The target is the Pre-C2HC domain-containing protein from Araneus ventricosus.

Target sequence: MGIPTVCPVISEQITSRFLLPYIPLETSLQELTDELEAENTIKIHEDRRFLSDKSRNIATEIVLVTTYGNNIPQHIKLWLTRQEISLFIDKPRQCRKCFSFSHPTSKCKNESTCEICGEQHNIQSCTSPTMTCILCKGPHKATDLKCPKSEEERKSLNLNV

Starting binder sequence: SEEELFDYIDNNILPDASDKDRRETRATLRRLRNISERELLLIIKFTEKRLEHAKDPRERRQIQAALDTYIAKARRRFGLFN

All structures here are computed models, and every binding outcome is a prediction drawn from them, not a measurement.

## Round 1: Tyr70Phe

Applied to this binder, Tyr70Phe is predicted to be neutral for binding. Tyr70, on the binder's fourth helix, rests against target Leu80. Phenylalanine keeps that contact and also reaches target Thr81, so the hydroxyl seems dispensable in this pose. The starting design remains the current lead.

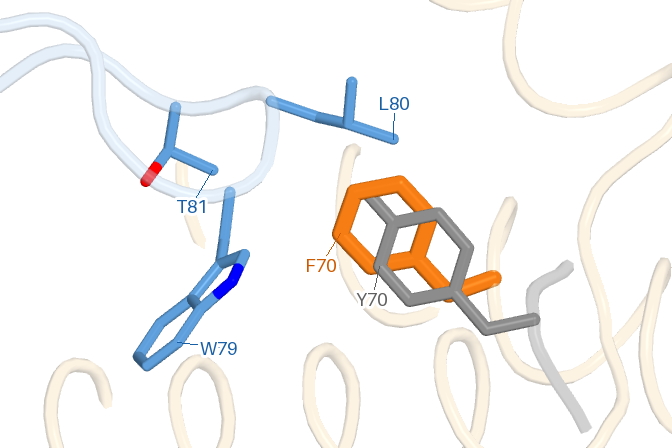
Tyr70Phe beside target Trp79, Leu80 and Thr81, with the old side chain in gray, the new one in orange and target residues in blue. Dashes in these pictures mark polar contacts in a single prediction; only those that persist from model to model count as bonds in the text.

## Round 2: Lys20Ala

By the model's reckoning, the Lys20Ala variant binds about as well as the current lead. Lys20, on the binder's second helix, lies near the similarly charged target Arg82. Alanine removes that pairing and makes no lasting contact, which suggests any repulsion is mild. Lysine stays.

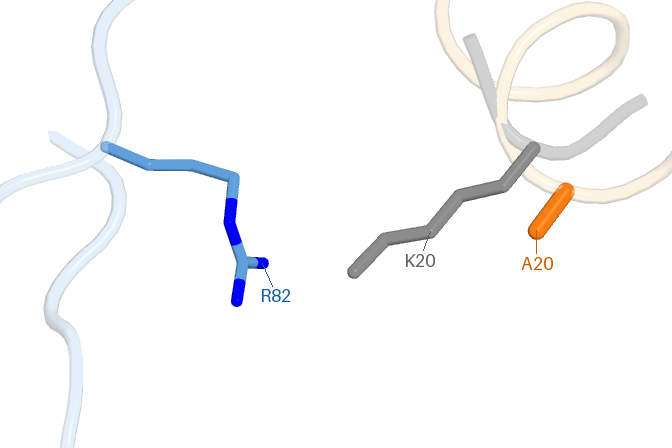
Lys20Ala shown with target Arg82.

## Round 3: Lys73Met

After Lys73Met, the binder is expected to bind as before. Neither side chain engages the target from this spot on the fourth helix, so removing the charge probably matters little. The edit is dropped.

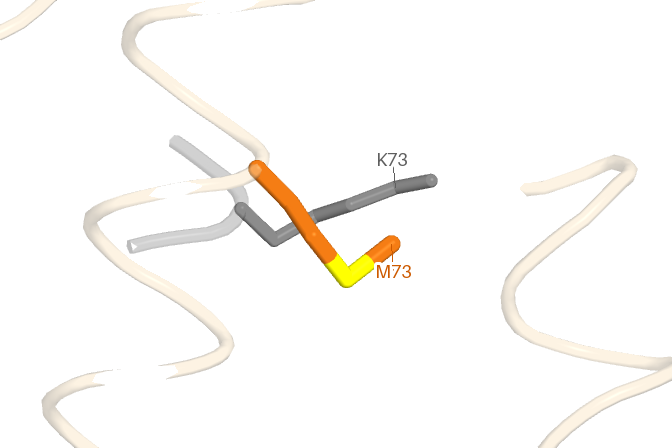
Lys73Met, with no target residue close enough to draw.

## Round 4: Glu39Arg

Glu39Arg is predicted to be beneficial for binding. Glu39, on the binder's third helix, puts a negative charge next to Glu35 on a target helix. Arginine lies against that glutamate and forms a salt bridge with it, although binder Arg31 loses its own bridge there. Turning repulsion into attraction is the likely reason for the gain, and binder Leu42 also picks up target Pro24 and Trp79. This variant becomes the current lead.

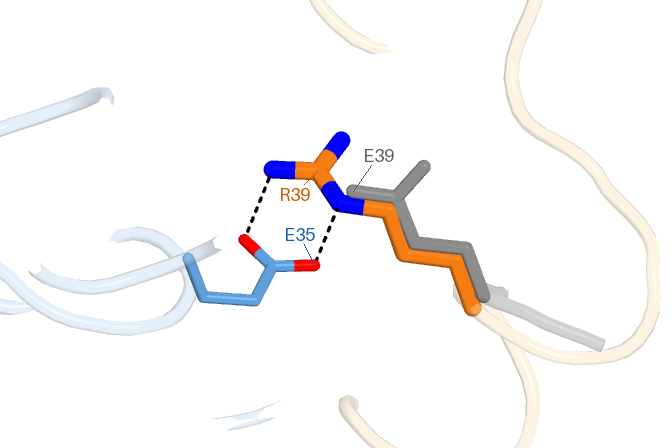
Glu39Arg shown with target Glu35.

## Round 5: Thr69Ile

The model rates the Thr69Ile variant level with the current lead. Neither residue at this fourth-helix position stays in touch with the target, so the extra hydrophobic surface apparently finds no partner. Threonine stays.

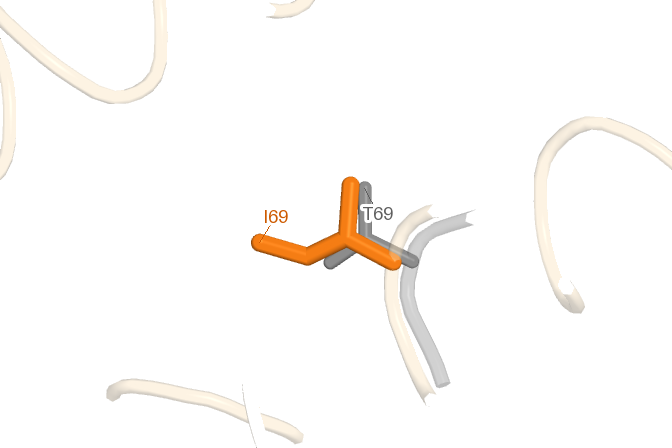
Thr69Ile, with no target residue within drawing range.

## Round 6: Arg22Lys

With Arg22Lys, binding is expected to be about the same. The swap preserves a positive charge on the second helix, and neither side chain has a regular partner on the target. It is not kept.

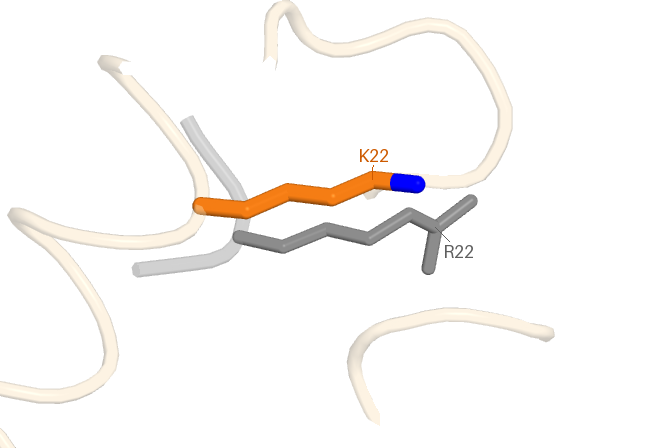
Arg22Lys, with no target residue near enough to appear.

## Round 7: Arg50Lys

In this binder, Arg50Lys is predicted to be detrimental to binding. Arg50, on the third helix, lies against target Tyr22 and Thr81. Lysine touches the same residues, so the contacts do not explain the loss. Arginine's broad, flat guanidinium group may offer something that charge alone does not, and it stays.

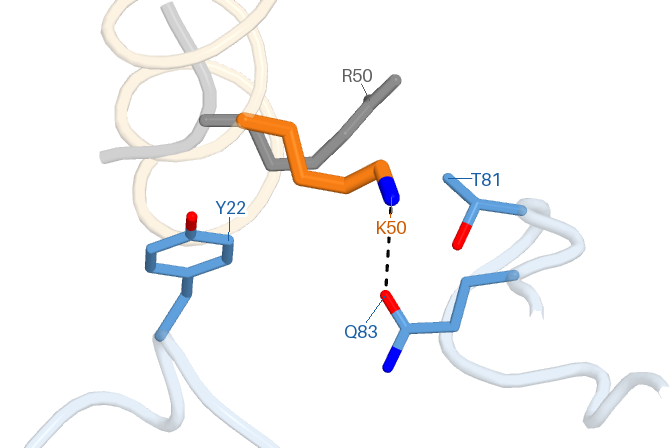
Arg50Lys shown with target Tyr22, Thr81 and Gln83.

## Round 8: Phe46Leu

By the model's reckoning, the Phe46Leu variant is a far weaker binder than the current lead. Phe46, on the third helix, nestles among target Tyr22, Trp79 and Thr81. Leucine keeps Trp79 and touches Pro24, but gives up Tyr22 and Thr81, and the binder settles differently on the target. A large aromatic ring appears to span this site in a way leucine cannot. The edit is discarded.

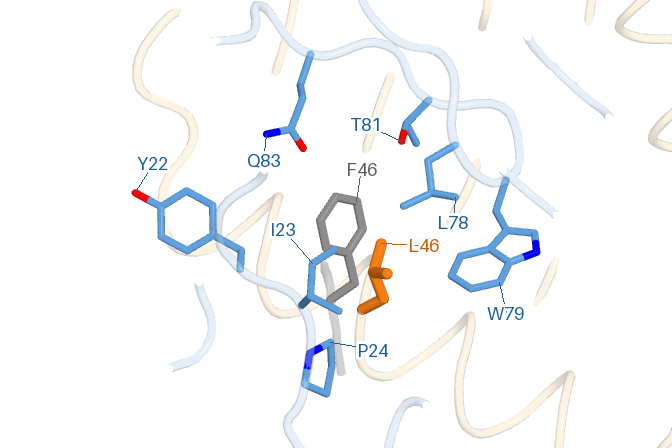
Phe46Leu among target Tyr22, Ile23, Pro24, Leu78, Trp79, Thr81 and Gln83.

## Round 9: Leu42Lys

After Leu42Lys, the binder is expected to bind as before. Leu42, on the third helix, meets target Pro24, Glu26, Thr27 and Trp79, while lysine retains only Glu26. The binder repositions, bringing its Glu24 into a salt bridge with target Lys77 and its Thr25 and Thr28 against target Leu80. These gains may offset the losses. Leucine stays.

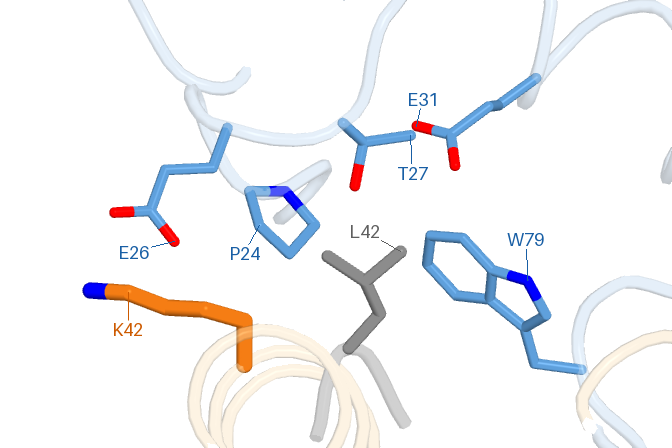
Leu42Lys shown with target Pro24, Glu26, Thr27, Glu31 and Trp79.

## Round 10: Leu42Thr

Leu42Thr is predicted to be neutral for binding. Of leucine's partners, the smaller threonine keeps only target Trp79, and it adds a hydrogen bond to target Glu31. With lysine also tolerated, this position does not seem to need a hydrophobic residue. The current lead stands.

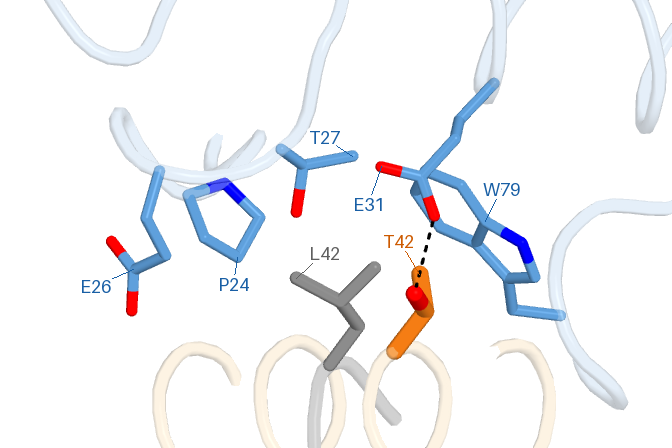
Leu42Thr shown with target Pro24, Glu26, Thr27, Glu31 and Trp79.

## Round 11: Ile43Val

The Ile43Val variant is computed to bind more weakly than the current lead. Ile43, on the third helix, sits against the target loop residues Trp79 and Leu80. Valine still touches both, but binder Leu32 loses target Leu80. Being a carbon shorter, valine may fill this hydrophobic junction less snugly. Isoleucine stays.

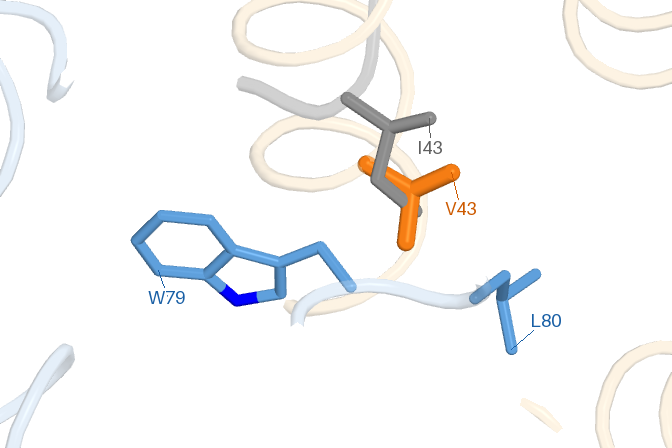
Ile43Val against target Trp79 and Leu80.

## Round 12: Phe46Val

After Phe46Val, the binder is predicted to bind more loosely. Like leucine, valine touches target Pro24 and Trp79 but loses Tyr22 and Thr81, and the binder moves. Both aliphatic replacements point to a need for the ring, though the contacts do not show why leucine costs more. Phenylalanine stays.

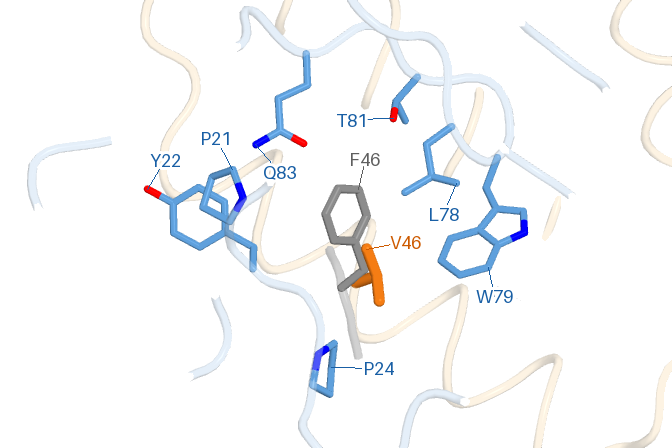
Phe46Val among target Pro21, Tyr22, Pro24, Leu78, Trp79, Thr81 and Gln83.

## Round 13: Ile43Phe

Applied to the current lead, Ile43Phe is predicted to be detrimental to binding. The ring keeps isoleucine's contact with target Trp79 but loses Leu80, which binder Thr28 and Leu29 now touch. Since both a smaller and a larger residue fare worse, shape probably matters here as well as hydrophobicity. The edit is dropped.

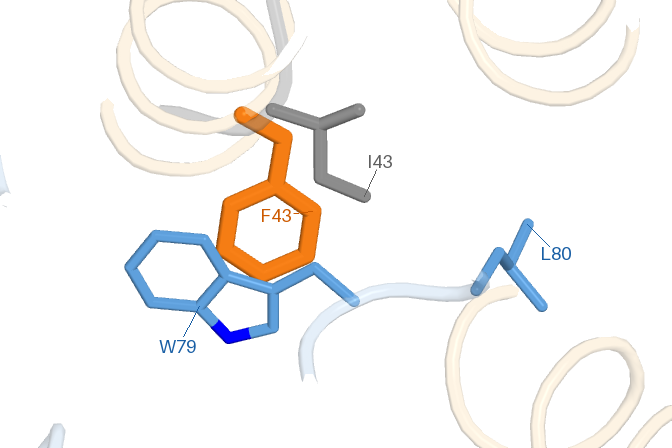
Ile43Phe against target Trp79 and Leu80.

## Round 14: Lys49Arg

By the model's reckoning, the Lys49Arg variant is as good a binder as the current lead. From the third helix, both side chains run along target Tyr22 and form a salt bridge with target Glu61. Either long, positive residue seems to serve, and lysine stays.

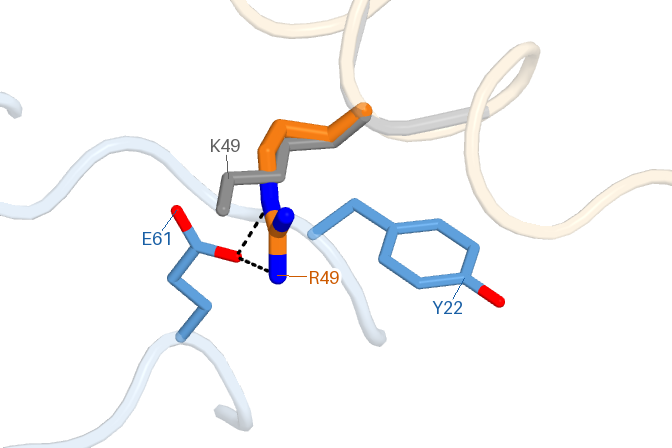
Lys49Arg shown with target Tyr22 and Glu61.

## Round 15: Arg38His

With Arg38His, binding is expected to stay much the same. Arg38, on the third helix, hydrogen-bonds to the backbone of target Glu26 and forms a salt bridge with target Glu31. Histidine makes only a hydrogen bond to Glu31, which suggests that arginine's interactions are replaceable. The current lead is unchanged.

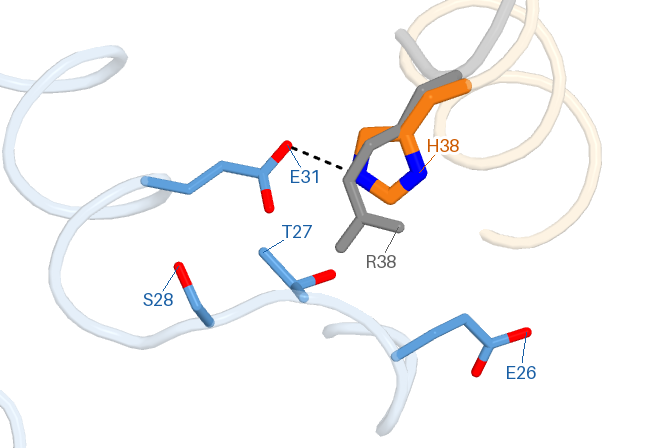
Arg38His shown with target Glu26, Thr27, Ser28 and Glu31.

## Round 16: Arg50Met

Arg50Met is predicted to be detrimental to binding. Methionine keeps arginine's contacts with target Tyr22 and Thr81 and adds Gln83, but the binder changes position, and its Leu32 and Leu42 lose target Leu80 and Trp79, respectively. Together with the lysine result, this suggests that neither length nor charge replaces the guanidinium group. Arginine stays.

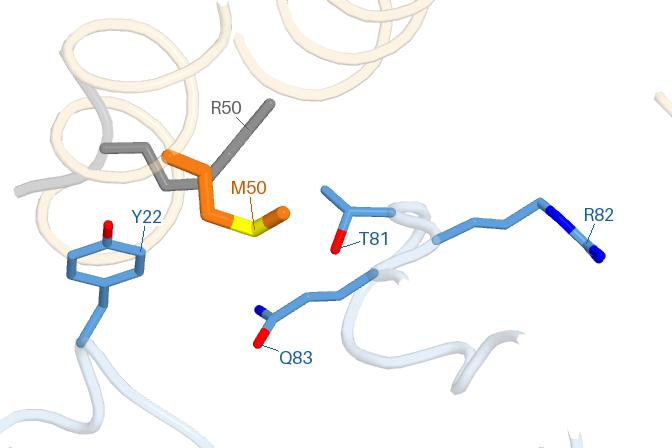
Arg50Met shown with target Tyr22, Thr81, Arg82 and Gln83.

## Round 17: Arg38Tyr

The model rates the Arg38Tyr variant a stronger binder than the current lead. Tyrosine gives up arginine's hydrogen bond to the target Glu26 backbone and its salt bridge to target Glu31, and rests against Glu26 instead. The binder reseats: its Glu24 pairs with target Lys77, its Thr25 and Thr28 meet target Leu80, and its Arg39 moves from target Glu35 to Glu31.

The gain may come from the ring and the new placement together. Leu42Lys makes the same new Lys77 and Leu80 contacts without a predicted benefit, so those alone do not explain it. The edit is carried forward.

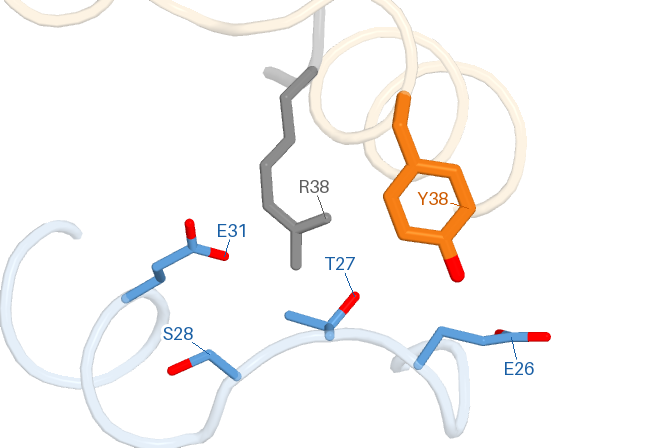
Arg38Tyr shown with target Glu26, Thr27, Ser28 and Glu31.

## The final design

The best design overall combines Glu39Arg and Arg38Tyr. It is predicted to bind far better than the starting design, with a confidently modelled interface.

Final binder sequence: SEEELFDYIDNNILPDASDKDRRETRATLRRLRNISEYRLLLIIKFTEKRLEHAKDPRERRQIQAALDTYIAKARRRFGLFN

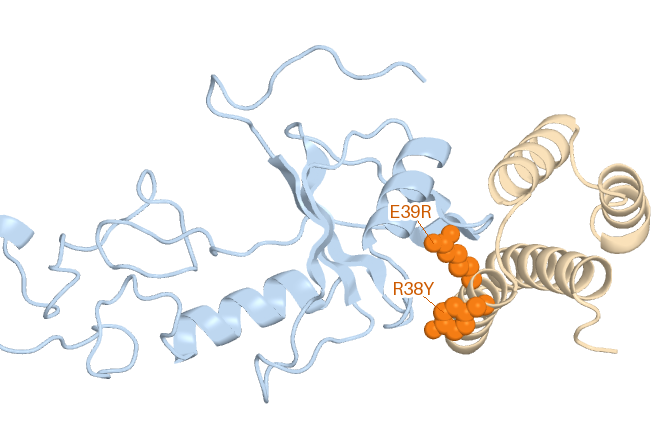
The final complex, with the target in pale blue, the binder in pale orange and the side chains that differ from the start as orange spheres.

## What this target wants

The predictions favor an interface carried by the binder's third helix. Position 46 wants an aromatic ring, which in the final model contacts target Tyr22, Ile23, Pro24, Leu78 and Trp79. Position 43 favors isoleucine against target Trp79. Position 50 favors arginine, which ends up beside target Tyr22 and Gln83, hydrogen-bonding to Thr81 and the Arg82 backbone.

The target's acidic residues favor positive partners: arginine at binder position 39 near Glu31 and Glu35, and lysine or arginine at 49 for Glu61. Beside target Glu26, tyrosine at binder position 38 does better than arginine or histidine.

Binder positions 42 and 70 tolerate the substitutions tried, though these are tested only before the final repositioning, and the edits at 20, 22, 69 and 73 bring no predicted gain. The predictions argue against glutamate at 39, leucine or valine at 46, valine or phenylalanine at 43, and lysine or methionine at 50.